# Substitutions in a minibinder against serine O-acetyltransferase

The target is serine O-acetyltransferase from the Terrabacteria group, possibly a single domain of it.

Target sequence: MNAIEHLIGFRNSIPKPFRRFITFLIQLYGADIPQTTQIGRNVRFPHNATGTVLHPNVVIKENCVIYQNVTIGRSDVEKPFTGDFELVIEEGCIVGAGAKILAAQGKPLHVGKKSMIGANAVLLCSTGDNEVWAGVPARKVGMRNQGN

Starting minibinder: NRLIDRGLRRLERRIRELGLDDNRDVREMMRSFKQFIAVVVANEGDDAEARRLERRTIRLNRRVKERAARDGDDDMLRRYRRLLDDDDFDRYQ

The two are predicted to dock like this:
């Protein structure tokens, strides 16, 4: 595990000033990962999540790999936040470096189990399970190879 | 790192301001937290030590509350509660 992976796992179990210090330290690594972002067990952040930005209400299920320079958040940035925002990265997904996964409020977005989002892809809608998506805007380009 | 050291000293100052620095469990918790930060920042793959220090720090945090409650030390509980609530964490929402 790298520094970011340890820091994320720990900060929810300590007093608030210590959590604030840990969040500050995460920011020194160049990442924006709010404490309220729900991150499952065994989620990996290669390269100490450098340049990665996660919205407070994003859910990342277990066993995902979130590469550097990833943005997971809102597409409707011109509108005030209402709380009607749902974005879930289901278990076992791989999000490639520089990918943008963006949902509008009122339009839930789920990245299906064991799916892969290609490097620098811009994903604006839900996927199925075991799918490979790439491009700008992202399109399904294949299926994950099972058993590799 | 000077920014990390400054942040740790700020935490220690807050503990002293609340009168918590004479409590053994609080001192051990802060020491364990600093050791955890040092191991994690070194980034040398010592995952077992990092997890050990994490668990120890969590246990010490719980022990402060449990021991103060068991001993009926309401003043300690009030001071520690102020530490627990001293956070602007939610400003990102």
């Amino acid at each position: 595990m790298n520094a970011i992976e340890h820091l994320i796992g720990f900060r929810n179990s300590i007093p608030k000033p210590f959590r604030r210090f840990i969040t500050f330290l995460i920011q020194l690594y160049g990442a924006d990962i709010p404490q309220t972002t729900q991150i499952g067990r065994n989620v990996r952040f290669p390269h100490n999540a450098t340049g990665t930005v996660l919205h407070p209400n994003v859910v990342i299920k277990e066993n995902c790999v979130i590469y550097q320079n990833v943005t997971i958040g809102r597409s409707d940035v011109e509108k005030p936040f209402t709380g009607d925002f749902e974005l879930v990265i289901e278990e076992g997904c791989i999000v490639g470096a520089g990918a943008k996964i963006l949902a509008a409020q009122g339009k839930p977005l789920h990245v299906g189990k064991k799916s892969m989002i290609g490097a620098n892809a811009v994903l604006l809608c839900s996927t199925g399970d075991n799918e490979v998506w790439a491009g700008v805007p992202a399109r399904k380009v294949g299926m994950r190879n099972q058993g590799n | 790192n000077r920014l990390i050291d400054r942040g740790l000293r700020r935490l220690e100052r807050r503990i002293r301001e609340l009168g918590l620095d004479d409590n053994r469990d609080v001192r051990e918790m802060m020491r364990s937290f600093k050791q955890f930060i040092a191991v994690v920042v070194a980034n040398e793959g010592d995952d077992a030590e990092a997890r050990r220090l994490e668990r120890r720090t969590i246990r010490l945090n719980r022990r402060v509350k449990e021991r103060a409650a068991r001993d009926g030390d309401d003043d300690m509980l009030r001071r520690y509660r102020r530490l627990l609530d001293d956070d602007d964490f939610d400003r990102y929402q």

All structures and binding effects described here are predicted by computation, and none has been measured.

## Round 1: L3F/E54V/F89Y

With L3F/E54V/F89Y, the minibinder is a far poorer predicted binder than the starting design, which remains the baseline. Originally, L3 in binder helix 1 rests on target L28, E54 in helix 3 lies against target F10, and loop residue F89 has no lasting contact. The variant cannot be placed reliably on the target, and no single substitution can be blamed.

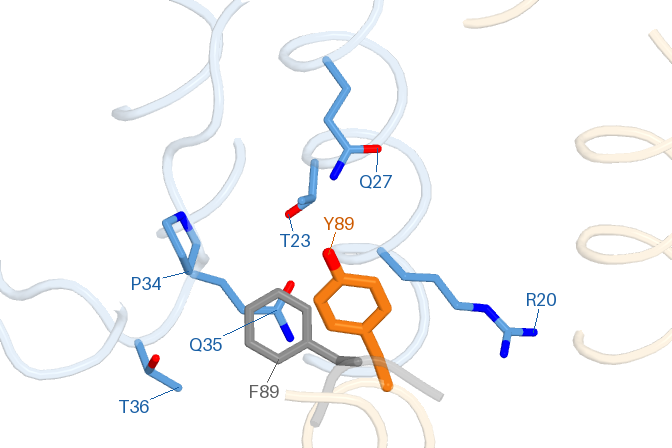
F89Y with target R20, T23, Q27 and P34 to T36, showing the old side chain in gray, the new one in orange and the target in blue. Only one of the repeated predictions is pictured each time, with dashes for its possible hydrogen bonds; the text follows the consensus of the predictions, so the two can differ.

## Round 2: G45I

G45I is predicted to improve binding and becomes the baseline. The glycine, in the loop between binder helices 2 and 3, has no persistent target contact, whereas isoleucine reaches target N2, A3 and H6. Binder V40 gives up its contact with A3, but the branched hydrophobic side chain probably more than compensates by covering the target's N-terminal region.

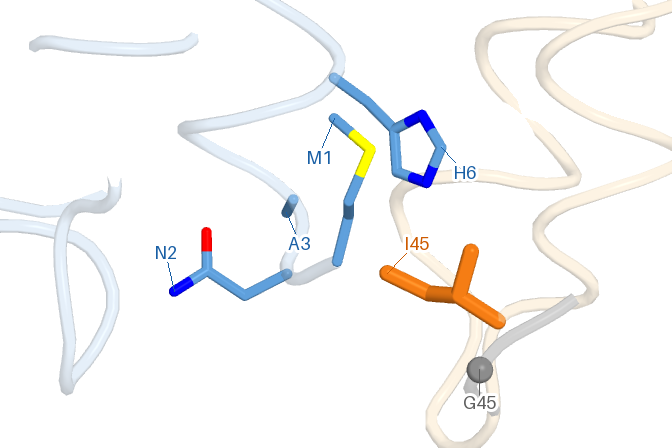
G45I with target M1, N2, A3 and H6.

## Round 3: N61H/R82E/Y92M

Predicted affinity falls with N61H/R82E/Y92M, and the baseline stands. In helix 3, histidine meets target P15 just as asparagine does, while positions 82 and 92 make no regular contact before or after. Elsewhere, binder L11 loses target P17 and F21, and binder D86 loses P17. The cost may be indirect, but its source is unclear.

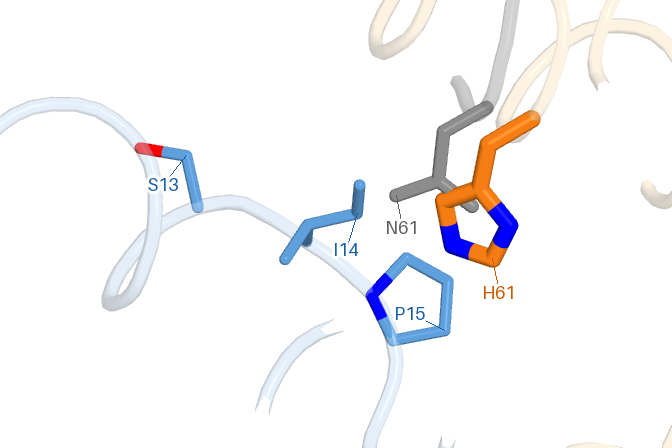
N61H with target S13, I14 and P15.

## Round 4: F36E

F36E is predicted to be strongly deleterious and is discarded. The phenylalanine in binder helix 2 sits against target H6 and F10, and with glutamate no dependable complex emerges. The likely cause is the loss of aromatic packing, compounded by a charge that would have to shed water beside F10.

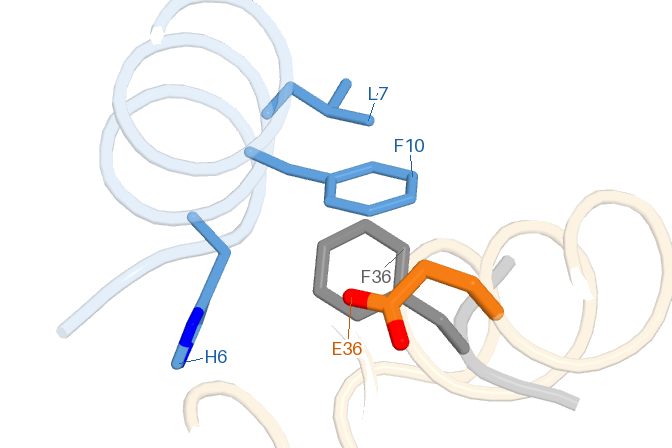
F36E with target H6, L7 and F10.

## Round 5: F36E/L83F/D88L

The modelled interface deteriorates sharply under F36E/L83F/D88L, so none of these is kept. In the baseline, F36 covers target H6 and F10, L83 in helix 4 touches target P15, and loop residue D88 grazes target R20. The variant has no well-defined binding mode. F36E does as much alone, so the other substitutions cannot be judged.

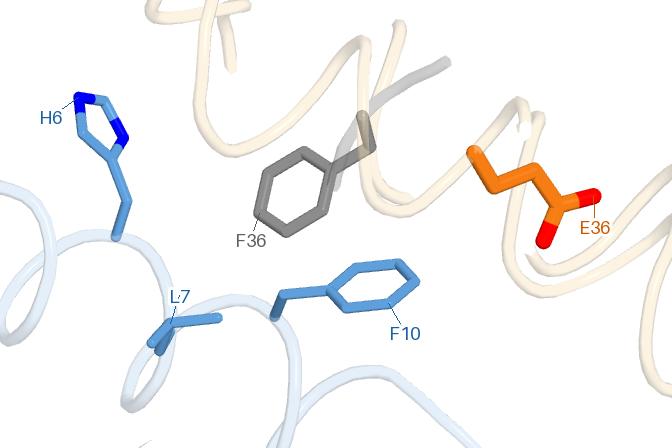
F36E with target H6, L7 and F10.

## Round 6: L8H/I58V/D86E

L8H/I58V/D86E is predicted to impair binding and is set aside. H8 retains the leucine's contact with target F21, though it is more polar, and binder I37 loses that ring. The shorter V58 keeps target S13 but no longer reaches F10. E86 forms a salt bridge with target R20, replacing the aspartate's backbone hydrogen bond to R20 and contact with P17. Thinner hydrophobic coverage of the target's aromatic rings is a plausible cause.

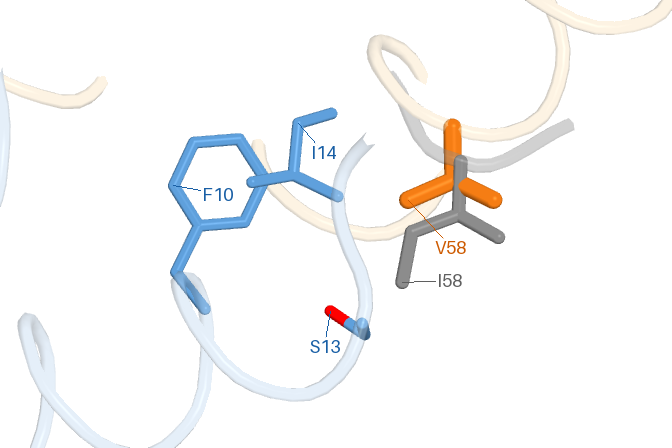
I58V with target F10, S13 and I14.

## Round 7: D86F

D86F yields a poorer predicted binder, leaving the baseline unchanged. In the binder's C-terminal loop, aspartate contacts target P17 and makes a backbone hydrogen bond to R20, whereas phenylalanine only brushes K16, P17 and R20. Binder L11 also loses target F21, and binder D47 its packing against target M1. This positively charged edge seems to offer the ring little to settle against.

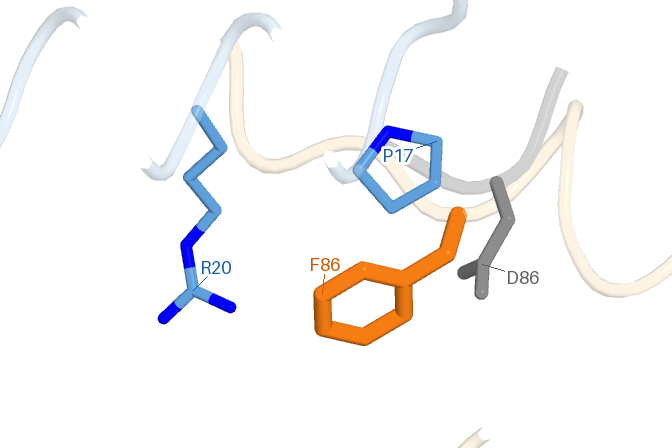
D86F with target P17 and R20.

## Round 8: F33V/I37L/N61F

Predicted affinity falls steeply with F33V/I37L/N61F, which is dropped. F33 in helix 2 spans target F10, F18, F21 and I22, and valine holds none of them. L37 keeps target L25 but loses F21. F61 adds target I14 and F18 to P15, and binder L83 and L84 also reach F18, but binder M30 loses it. Removing the central ring at 33 is the likeliest cause, although it is not tested alone.

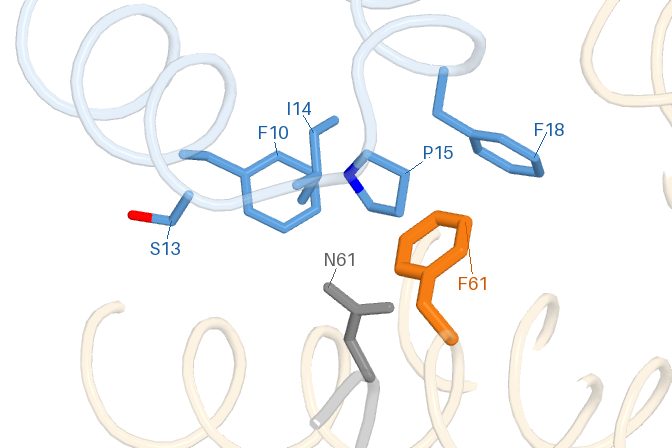
N61F with target F10, S13, I14, P15 and F18.

## Round 9: I4V/F36T/D47S

I4V/F36T/D47S is predicted to impair binding severely and is not retained. V4 still touches target L25, while T36 keeps target F10 but loses H6. In helix 3, S47 preserves the aspartate's hydrogen bonds to target H6 and the M1 backbone, without its packing against them. Binder I45 also loses H6, and a new hydrogen bond from binder E54 to H6 does not rescue the design. This suggests that H6 needs close packing as well as polar partners.

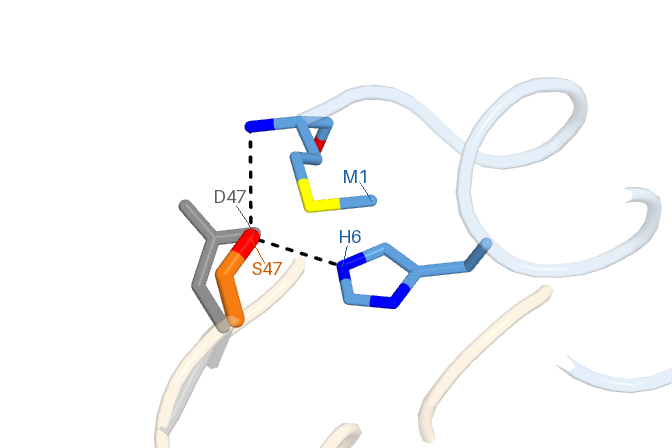
D47S with target M1 and H6.

## Round 10: E54F

E54F alone gives a much poorer predicted binder, and the baseline holds. Glutamate lies against target F10, but with phenylalanine the position of the binder becomes uncertain. A second aromatic ring might seem a natural partner for F10, yet a rigid, bulky group may not fit where a flexible glutamate can bend toward solvent.

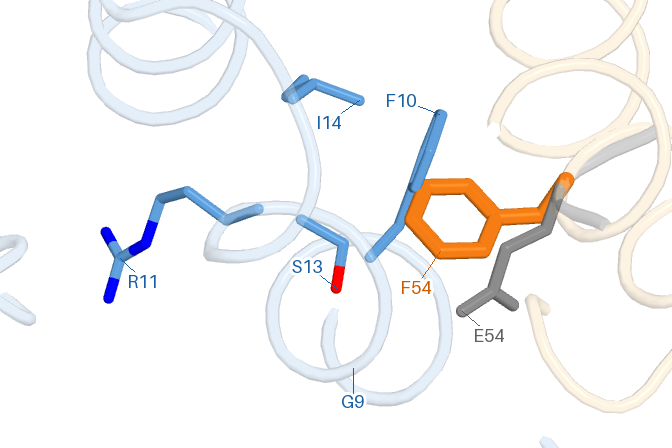
E54F laid onto the earlier design's pose, with target G9, F10, R11, S13 and I14.

## Round 11: L3Y/D47L/E54F

The modelled interface deteriorates greatly with L3Y/D47L/E54F, which is rejected. Baseline L3 contacts target F24 and L28, D47 hydrogen-bonds to target M1 and H6, and E54 meets target F10. No reliable complex is found for the variant. Leucine cannot make the aspartate's side-chain hydrogen bonds, but E54F is already enough to account for the result.

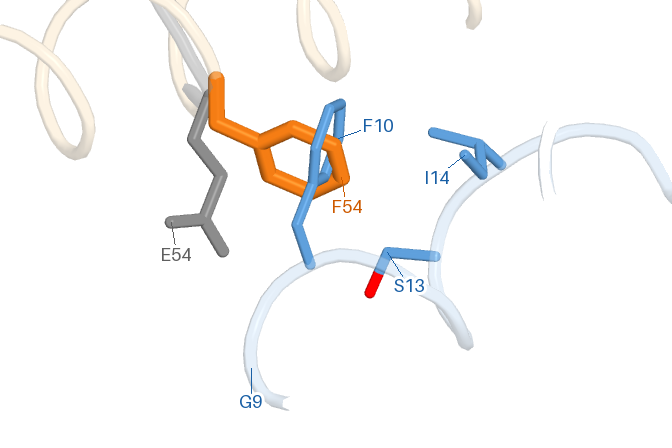
E54F laid onto the earlier design's pose, with target G9, F10, S13 and I14.

## Round 12: Y80E/L83V/D86E

Y80E/L83V/D86E is predicted to be roughly neutral and is not carried forward. In helix 4, position 80 loses a faint contact with target P15, and position 83 shifts from P15 to K16 and P17. E86 again trades P17 and the backbone hydrogen bond for a salt bridge with target R20. Binder I15 gains target F18, while binder L11 loses target F21 and binder D87 its salt bridge with K16. Gains and losses may simply cancel.

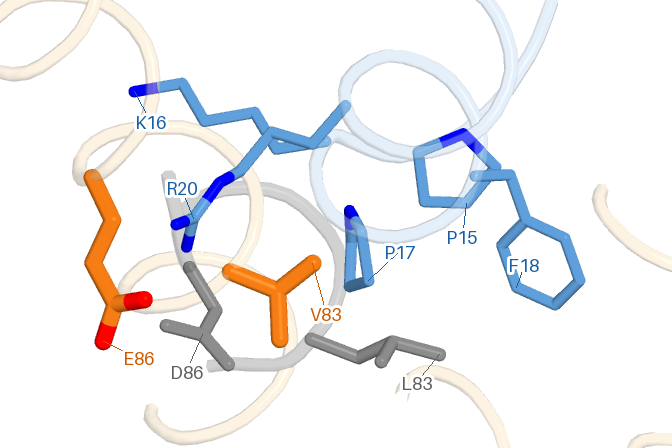
L83V and D86E with target P15, K16, P17, F18 and R20.

## Round 13: I45G/E54F/I58A

Predicted affinity drops heavily with I45G/E54F/I58A, so the baseline stays. The substitutions remove the isoleucine covering target N2, A3 and H6, put a ring beside target F10, and shorten the side chain touching F10 and S13. The variant finds no convincing placement. Any room freed at 58 does not rescue F54 in this combination.

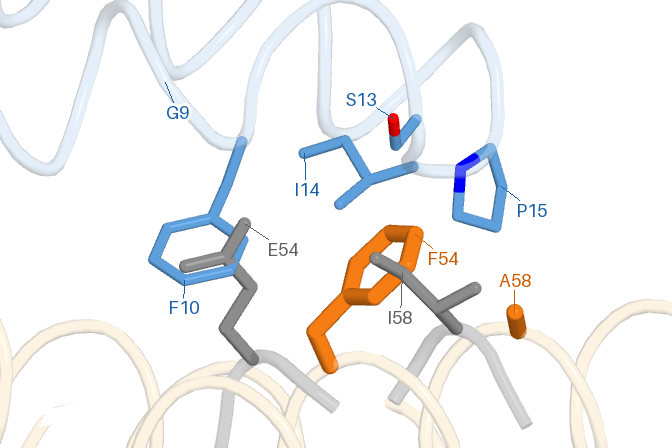
E54F and I58A with target G9, F10, S13, I14 and P15.

## Round 14: N61H/L83F/L84E

N61H/L83F/L84E is predicted to be beneficial and joins G45I in the new baseline. H61 maintains contact with target P15. F83 extends the leucine's reach from P15 to P17 and F18, and E84 keeps P15 while adding a hydrogen bond between its backbone and that of target K16. Aromatic rings stack well against proline, so helix 4 may be seated more firmly. No substitution is isolated, however, and N61H is also present in the poorer predicted binder of round 3.

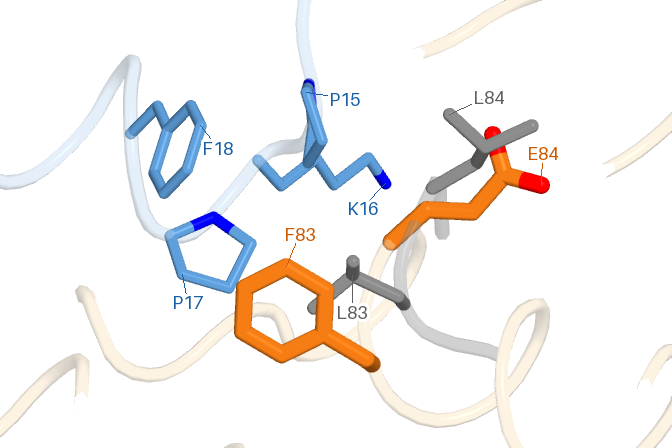
L83F and L84E with target P15, K16, P17 and F18.

## Round 15: E84R

E84R leaves predicted affinity essentially unchanged, and E84 is kept. Both side chains contact target P15, and the backbone hydrogen bond with target K16 persists. Tolerance of a charge reversal suggests that backbone placement matters more here than side-chain charge.

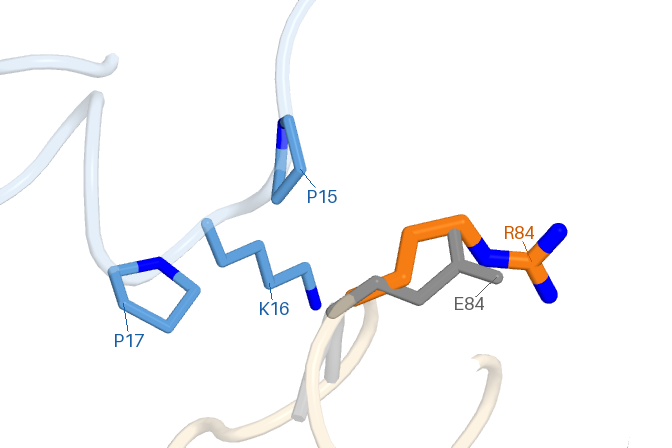
E84R with target P15, K16 and P17.

## Round 16: E54S

E54S is predicted to be about neutral and is not adopted. Serine still touches target F10, while binder L3 gains target F24 and binder Y92 gains target P17 and R20, without clear benefit. The glutamate's charge and length appear dispensable. The variants carrying phenylalanine or valine at 54 suggest a preference for polar residues, though valine is never tested alone.

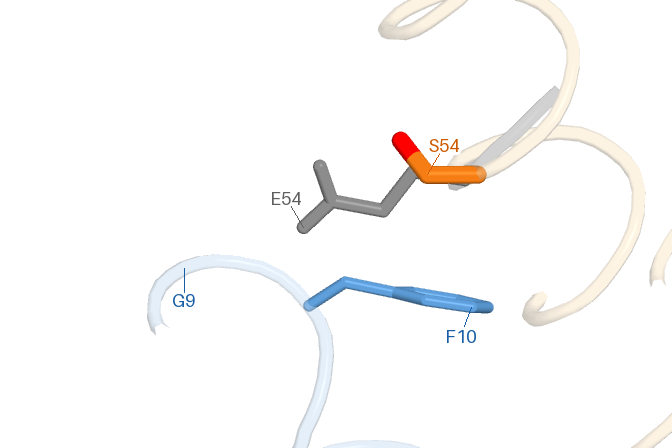
E54S with target G9 and F10.

## Round 17: H61M

With H61M the modelled interface neither improves nor deteriorates appreciably, so histidine stays. The flexible methionine adds target I14 and F18 to the contact with P15. Meanwhile, binder F83 loses P15 and binder L11 loses target F21, which may offset the gain.

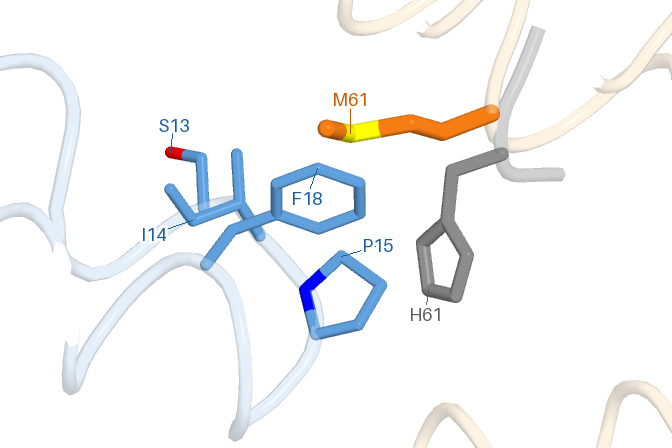
H61M with target S13, I14, P15 and F18.

## What the predictions favor

The best design carries G45I/N61H/L83F/L84E. It has a confidently modelled interface and is a far better predicted binder than the start.

Final minibinder: NRLIDRGLRRLERRIRELGLDDNRDVREMMRSFKQFIAVVVANEIDDAEARRLERRTIRLHRRVKERAARDGDDDMLRRYRRFEDDDDFDRYQ

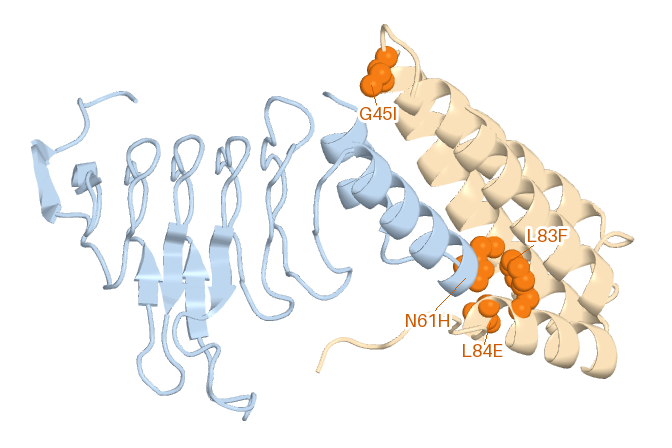
The final complex, with the target in pale blue, the binder in pale orange and side chains that differ from the start as orange spheres.

The predictions favor broad hydrophobic coverage of target F10, F18, F21, I22 and L25. Binder F33 and F36 provide aromatic rings at the center, supported by L8, L11, M29, M30, I37 and I58. The evidence is most direct for F36.

At the target's N-terminus, they favor a hydrophobic side chain at binder 45, beside a D47 that both contacts and hydrogen-bonds to target M1 and H6. Around target P15 to F18, they favor the combination of H61, an aromatic F83 and a residue 84 whose backbone pairs with K16. In the final model, binder D87 and D88 form salt bridges with target K16 and R20, respectively.

Binder position 54 accepts glutamate or serine, 61 histidine or methionine, and 84 glutamate or arginine. The changes to avoid are glutamate at 36, phenylalanine at 54 or 86, and probably any shrinking of the side chains at 33, 36 or 58.